# Minibinder design against a Nostoc DUF3368 domain-containing protein

The target is a DUF3368 domain-containing protein from Nostoc.

Target sequence: MQIVLNSSPLIFLAKLSYLNQFIEYPDDFYIPQSVAEEISAKSDPASQTIQTLINTGKLQVRTSSLKTLLNSLNQRLGKGESEAIALGIELNADYILLDDSTARREAKRLGLSIKGTLAVIKKL

Starting binder sequence: NKIWKEVEKLLKDEDDYDMFEDAFVAELEDNDEDFSSEEERDKYVKKIVKKAMKKVKEEKAKKQ

A model of the two together, with the target as the first chain:
């Protein structure tokens, strides 16, 4: 499967030591460039774990080219959330990990499959 | 898992799920824990799930 992660579920999975277990699934995991930049500005253990997964290619950093959609979404959502939704469309992602309720509702309106941090923890 | 069955019974619609997710995330943001074992991590997760369920029950009672 192709899976896009926003910063909130990525950080919480790392903090709870679930991220390495989750990334072992044979899926393709993507994060927006803005999320990668947010992580690179931090130095805590969770951010270091995420940076390692970026550096080894387990988390694939992408930028969306859907500028009109991004501009529209950014009026209502944060940059990371907007890019995750746009990437979800662009990549035909099987689902997007989003925790923010406004972002989740907007993604559902666009026909996307959404999960939050809890859905991943329950699965594991 | 017994606790997840309780969660499913509590959460009837998208608004319930959103409320539960928000409560769970808020508890995680309030806590910066290092865990020495998977058992301690699992205990912590169960504790936070129970707190989030309590918060959702309280919020639903206020709206009814």
């Amino acid at each position: 499967m192709q899976i896009v992660l926003n910063s909130s579920p990525l950080i919480f999975l790392a903090k709870l030591s679930y991220l390495n277990q989750f990334i072992e699934y044979p899926d393709d995991f993507y994060i927006p460039q803005s999320v990668a930049e947010e992580i690179s500005a931090k130095s805590d253990p969770a951010s270091q774990t995420i940076q390692t997964l970026i550096n080894t290619g387990k988390l694939q950093v992408r930028t969306s080219s859907l500028k009109t959609l991004l501009n529209s979404l950014n009026q209502r959502l944060g940059k990371g959330e907007s890019e995750a939704i746009a990437l979800g469309i662009e990549l035909n992602a099987d689902y997007i990990l989003l925790d923010d309720s406004t972002a989740r509702r907007e993604a559902k309106r666009l026909g996307l499959s959404i999960k939050g941090t809890l859905a991943v923890i329950k699965k594991l | 898992n017994k606790i997840w069955k309780e969660v499913e019974k509590l959460l009837k619609d998208e608004d319930d799920y959103d409320m539960f997710e928000d409560a769970f995330v808020a508890e995680l943001e309030d806590n910066d824990e290092d865990f020495s074992s998977e058992e301690e991590r699992d205990k912590y997760v169960k504790k936070i799930v129970k707190k989030a369920m309590k918060k959702v029950k309280e919020e639903k009672a206020k709206k009814q």

Every structure and binding effect described here is computed rather than measured.

## 1. Y17->W

For binding to the target, Y17->W is predicted to be neutral. The tyrosine, in the binder's second helix, rests against target R104, while the tryptophan only grazes target L118. Binder E21 gains a salt bridge to R104 as binder D18 loses one to target R105, so the changes may cancel. The starting design remains the running best.

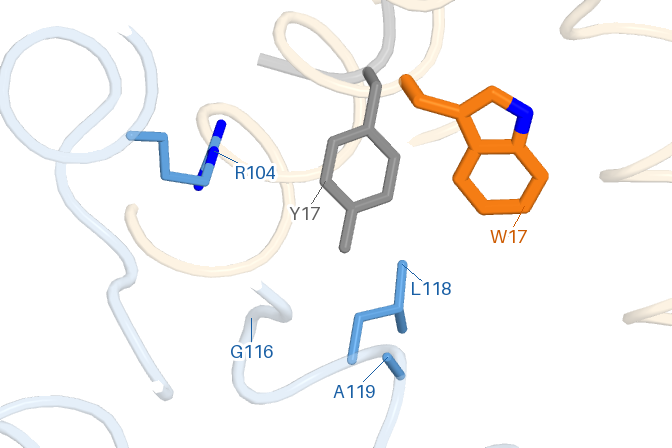
Y17->W near target R104 and L118, with the old side chain in gray, the new one in orange and target residues in blue. Dashes in these pictures mark polar contacts in a single prediction; the text follows the consensus of the predictions, so the two can differ.

## 2. D34->Y

Owing to D34->Y, the modelled complex strengthens. The aspartate, in a binder loop, makes no lasting contact. Tyrosine lies against target K15, P45 and A46 and hydrogen-bonds to target D44 and the A46 backbone. Elsewhere, the binder's N31 backbone gains a hydrogen bond to K15, while its D18 and D42 lose polar contacts. The likely benefit is that a ring with a polar tip engages a previously unused patch. This mutant becomes the running best.

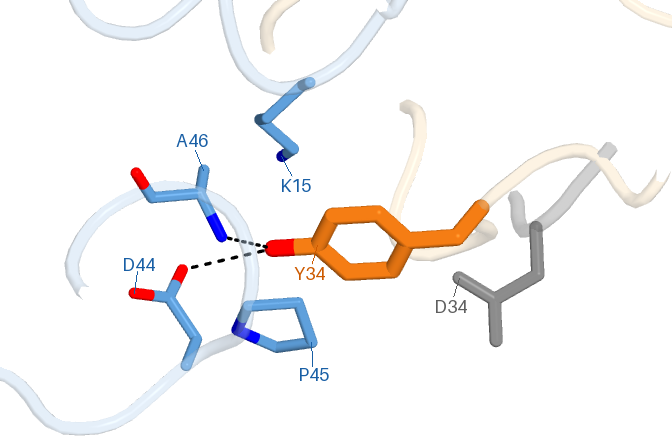
D34->Y with target K15, D44, P45 and A46.

## 3. S36->T

With S36->T on the binder, predicted binding is flat against the running best. Serine in this loop position has no stable contact, and threonine merely brushes target S17. Binder Y34 loses its hydrogen bonds to target D44 and A46 at no evident cost. The swap is not kept.

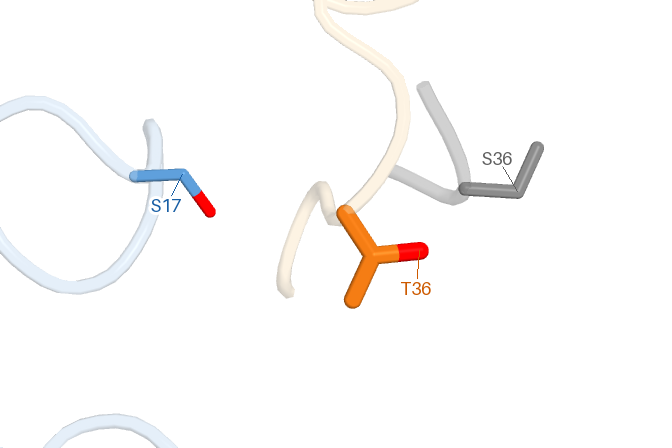
S36->T beside target S17, with the old binder laid onto the new pose.

## 4. F20->M, E21->D, F24->M and D42->K

With F20->M, E21->D, F24->M and D42->K, the binder's predicted hold on the target loosens, and the mutant cannot be placed reliably. In the running best, the second helix sets F20 against target L118, F24 against target L118 and I121, and E21 near target D99, R104 and T117. D42, in the third helix, skims target Y18. Trading rigid rings for flexible methionines may weaken the hydrophobic contact, but no single swap can be blamed. All are dropped.

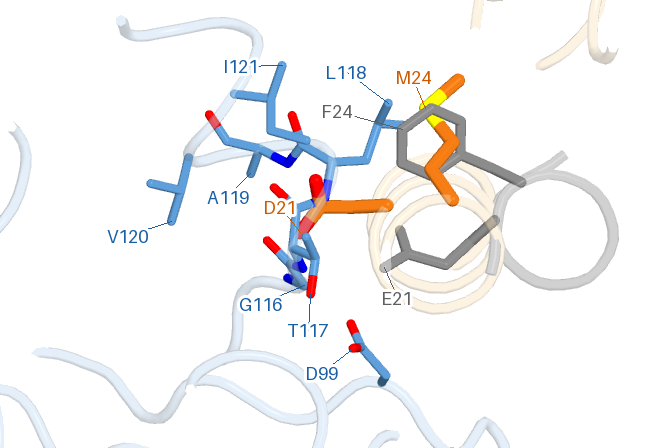
E21->D and F24->M near target D99, T117, L118 and I121, with the mutant laid onto the earlier design's pose.

## 5. Y34->V and Y44->A

For target binding, Y34->V with Y44->A is computed to be detrimental, and the mutant's position is uncertain. Valine lacks the ring and hydroxyl that Y34 offers the patch around target K15 and P45. Alanine removes the third-helix ring that covers target L16. Either loss could explain the result, and both tyrosines stay.

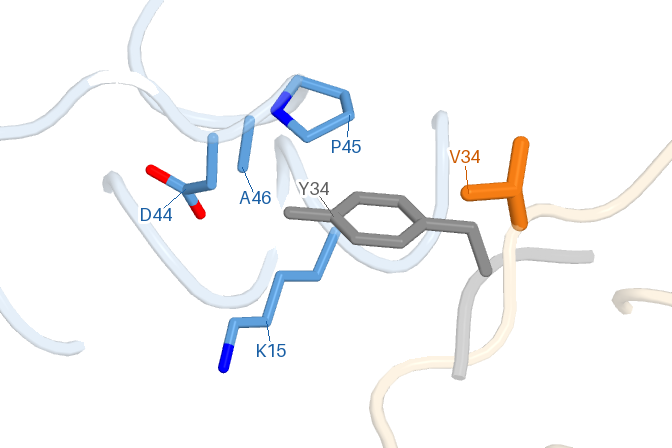
Y34->V with target K15, D44, P45 and A46.

## 6. R41->M

Owing to R41->M, the predicted complex weakens, with no dependable binding geometry. R41, in the binder's third helix, lies along target L16 and Y18 and hydrogen-bonds to Y18 and the backbone around L16. Methionine offers a long nonpolar chain but cannot donate those bonds, which suggests that arginine's polar head matters. R41 is retained.

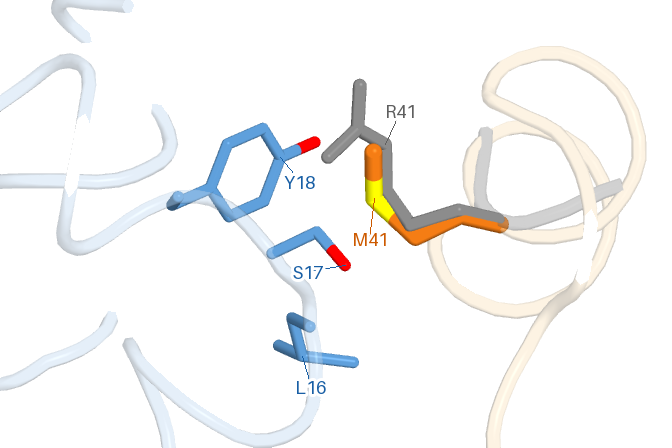
R41->M with target L16, S17 and Y18.

## 7. E8->L and E29->Q

E8->L and E29->Q on the binder send predicted binding down from the running best and leave the pose in doubt. E8, in the first helix, forms a salt bridge with target K122 that leucine cannot make. E29, in the second, touches target F12. The lost charge pair is a plausible cause, though the swaps are not separated. Neither is kept.

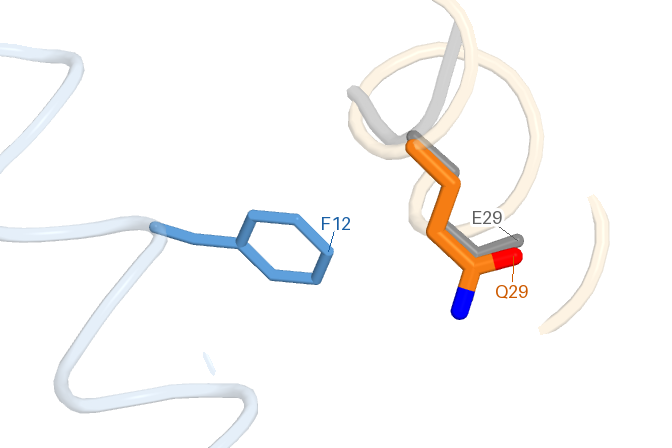
E29->Q beside target F12.

## 8. E21->H

With E21->H, the binder's modelled hold on the target tightens. The glutamate, in the second helix, touches target R104 and hydrogen-bonds to the target's T117 backbone, but it puts a negative charge near target D99. Histidine gives up the backbone bond, hydrogen-bonds to D99 instead, and nestles among target D99, R104, G116 and L118. Relief of the repulsion and a closer fit probably both help. This is the new running best.

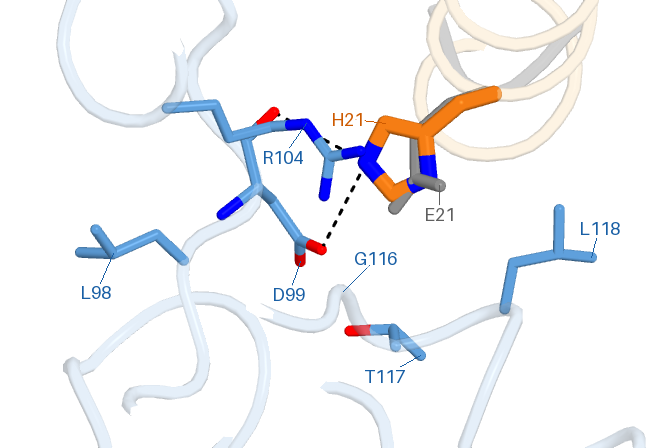
E21->H among target D99, R104, G116, T117 and L118.

## 9. D18->E and V45->I

For binding to the target, D18->E with V45->I is predicted to be beneficial. In the second helix, D18 pairs with target R104, and the longer glutamate reaches target K108 as well. In the third, V45 only skims target Y18 and I121, whereas isoleucine settles against target L16 and I121. Binder L28 also gains contact with target T117, while binder V25 leaves target F12. Extra reach plausibly helps at both positions, but the credit cannot be divided. Both swaps enter the running best.

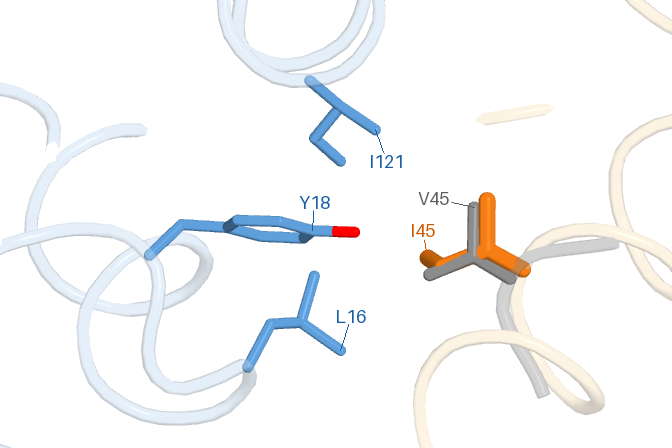
V45->I with target L16, Y18 and I121.

## 10. Y34->W

Owing to Y34->W, the computed complex weakens. Tryptophan still covers target K15, P45 and A46 but lacks tyrosine's hydrogen bonds to target D44 and the A46 backbone. Mutant 3 loses those bonds without penalty, so the fit of the larger ring may matter as much as the missing hydroxyl. Y34 stays.

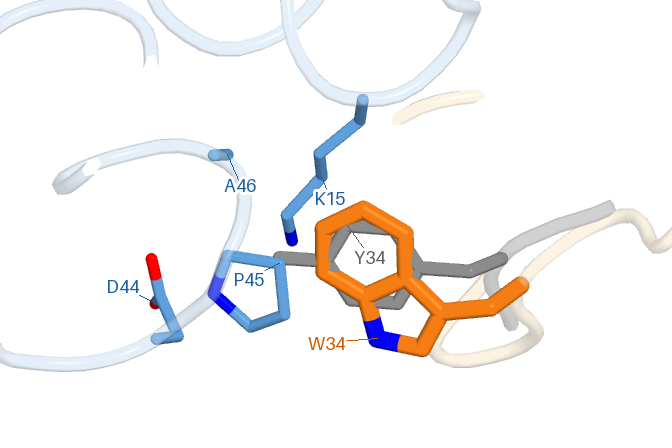
Y34->W with target K15, D44, P45 and A46.

## 11. E6->K

E6->K on the binder leaves predicted binding level with the running best. Neither side chain at this first-helix position keeps contact with the target, which probably explains why a charge reversal is tolerated. The swap is not carried forward.

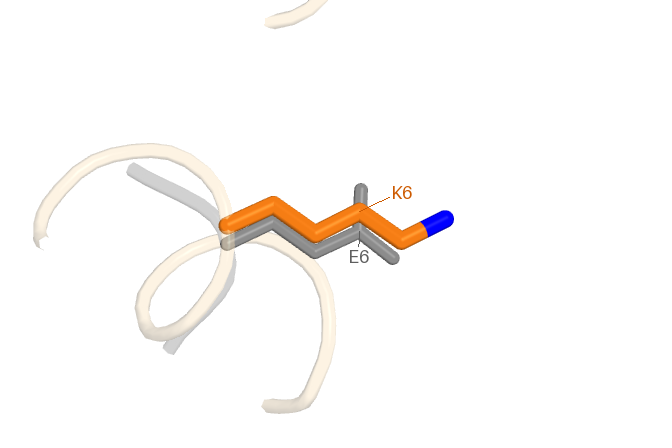
E6->K, with no target residue close enough to be drawn.

## 12. F20->R

With F20->R, the binder's predicted hold on the target loosens sharply. Phenylalanine rests on target L118, whereas arginine finds no stable partner and the binder shifts. Binder E14 loses its salt bridge to target K108, binder H21 leaves L118, and binder L28 leaves target T117. A charged group seems ill suited to this nonpolar spot, and F20 may help seat the whole second helix. It is retained.

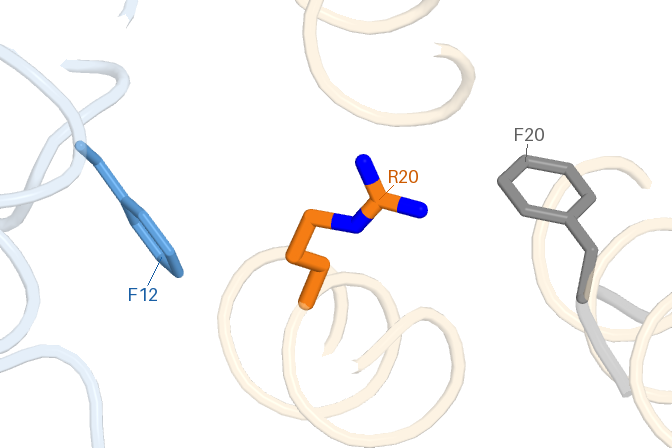
F20->R with target F12 drawn and the old binder laid onto the new pose.

## 13. R41->W

For target binding, R41->W is predicted to be strongly detrimental, and no trustworthy pose emerges. Arginine combines a slender chain lying along target L16 and Y18 with hydrogen bonds to the L16 backbone and Y18. A bulky, rigid indole is unlikely to reproduce that arrangement. As with methionine, nonpolar surface does not appear to be enough, and R41 stays.

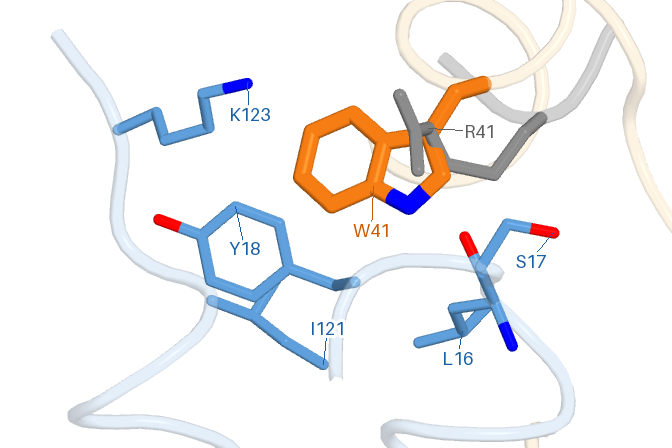
R41->W with target L16, S17, Y18 and I121.

## 14. D16->E and E29->K

After D16->E and E29->K, the modelled complex stays about as strong as before. Both sit in the binder's second helix. Position 16 has no lasting contact with either acid, and lysine at 29 touches target F12 just as glutamate does. That contact probably uses the side chain's methylenes, making its charge unimportant. The running best is unchanged.

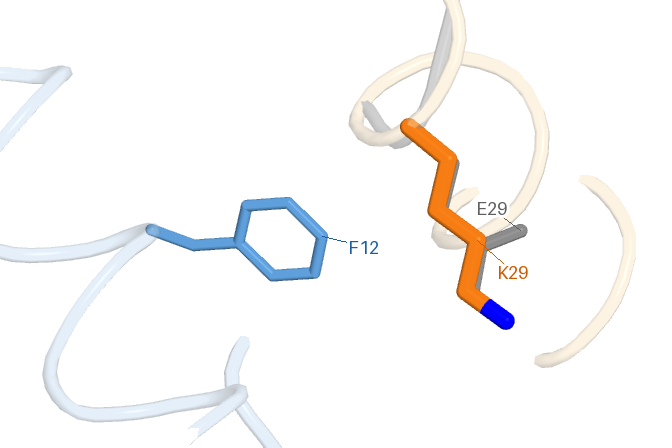
E29->K beside target F12.

## 15. F35->R and I45->V

F35->R and I45->V on the binder bring predicted binding below the running best. F35, in the loop, and I45 both lean on target L16, with I45 also reaching target I121. In the mutant, R35 makes backbone hydrogen bonds to target K15 and S17, and V45 rests on target Y18. Binder R41 gains a bond to the S17 backbone, while binder Y34 loses its hydrogen bonds. The new polar contacts apparently do not make up for uncovering L16, though neither swap is isolated. Both are dropped.

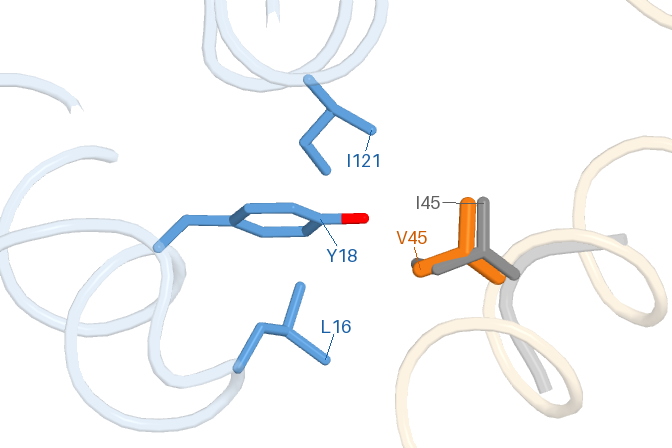
I45->V with target L16, Y18 and I121.

## 16. Y34->N

With Y34->N, the binder's computed hold on the target loosens. Asparagine keeps none of tyrosine's contacts with target K15, D44, P45 and A46. Like the original aspartate, it is polar but seems too short to engage this patch. Y34 remains in the running best.

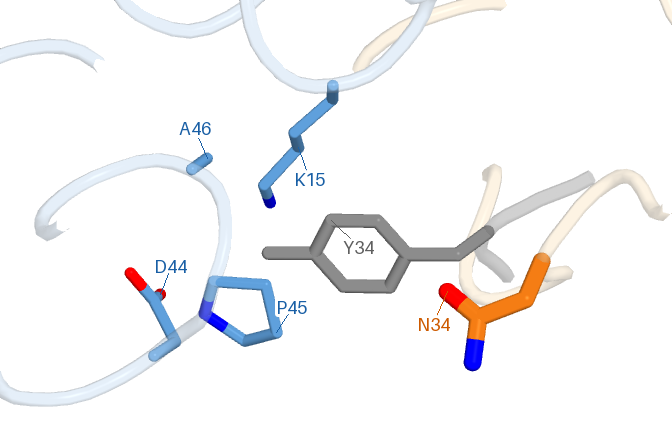
Y34->N with target K15, D44, P45 and A46.

## 17. E18->W, Y34->V, R41->A and Y44->F

For binding to the target, the combination of E18->W, Y34->V, R41->A and Y44->F is predicted to be severely detrimental. W18 touches target R104 but forfeits glutamate's salt bridges to R104 and K108. V34 keeps only target K15 from tyrosine's patch. A41 still meets target L16 and Y18, without arginine's hydrogen bonds, and F44 covers L16 as tyrosine does. A new salt bridge from binder D22 to R104 evidently does not compensate. The damage may be cumulative, and none of the swaps is kept.

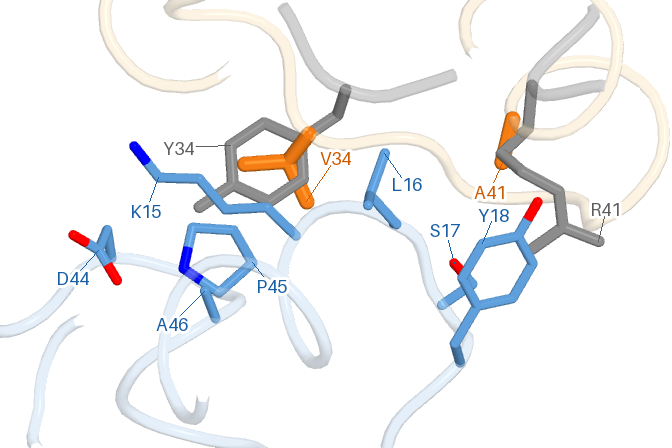
Y34->V and R41->A with target K15, L16, Y18, D44, P45 and A46.

## 18. E8->D, D16->E, E29->K and S36->T

Owing to E8->D, D16->E, E29->K and S36->T together, the predicted complex strengthens. D8 preserves the salt bridge to target K122, E16 makes no steady contact, K29 stays against target F12, and T36 brushes target S17. The backbone of binder F35 gains hydrogen bonds to target K15 and S17, while binder Y34 loses its bond to target A46 and binder I45 leaves target L16.

The swaps at 16, 29 and 36 are neutral in earlier mutants, but E8->D is never tested alone, so it cannot claim the gain. A better-seated loop is one possibility, although the contacts give no clear answer. The whole set joins the running best.

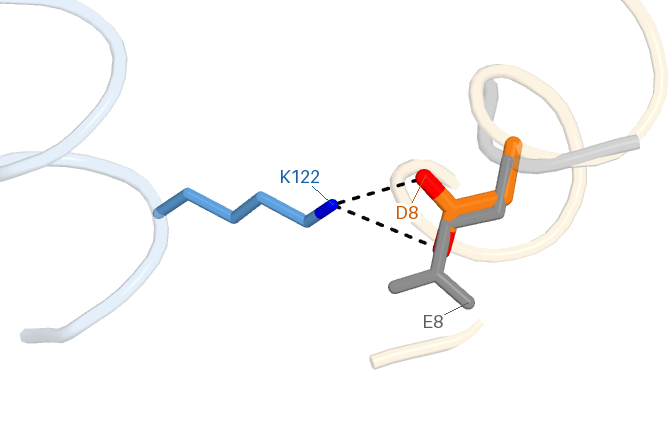
E8->D beside target K122.

## 19. Y44->F

With Y44->F on the binder, predicted binding is flat against the running best. Both rings lie against target L16 from the third helix, which suggests that the hydroxyl adds little here. The swap is not adopted.

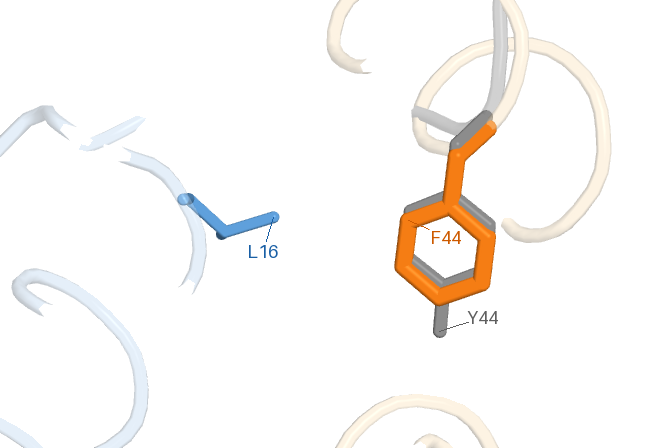
Y44->F beside target L16.

## The best design and what the target wants

Mutant 18 is the best design overall. It carries E8->D, D16->E, D18->E, E21->H, E29->K, D34->Y, S36->T and V45->I. Its interface is modelled with confidence, and it is predicted to bind far better than the starting design.

Final binder sequence: NKIWKEVDKLLKDEDEYEMFHDAFVAELKDNDEYFTSEEERDKYIKKIVKKAMKKVKEEKAKKQ

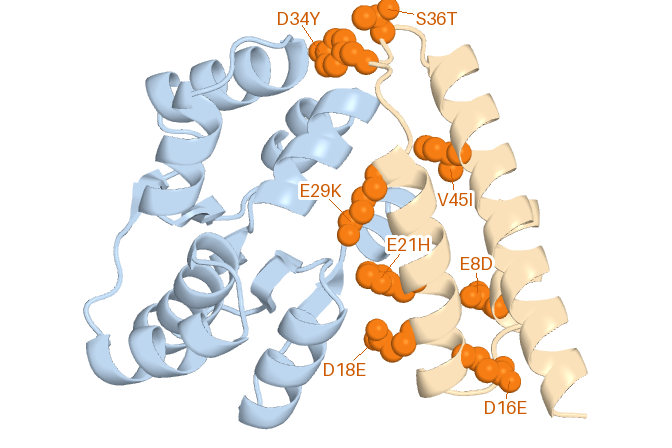
The whole final complex, with the target in pale blue, the binder in pale orange and side chains that differ from the start as orange spheres.

The predictions favor nonpolar cover for the target's exposed hydrophobic residues. Binder W4, Y17, F20 and F24 gather around target L118, F24 and I45 meet target I121, L28 meets target F12, and F35 and Y44 cover target L16. Binder position 44 accepts either tyrosine or phenylalanine, while arginine at 20 is among the costliest swaps.

Around that surface, they favor matched polar groups: histidine at binder position 21 beside target D99, acids at 14 and 18 facing target K108 and R104, and an acid at 8 facing target K122. The evidence for histidine is direct, while that for the acids rests on contacts and combined swaps.

At the binder's loop and third helix, they favor tyrosine at 34 against target K15, P45 and A46, and arginine at 41 bonding to target Y18 and the L16 and S17 backbone. Binder positions 6, 16 and 29 appear tolerant of the swaps tried. The choices to avoid are an acid beside target D99, a charge in place of binder F20, a short side chain or tryptophan at 34, and a nonpolar replacement for R41.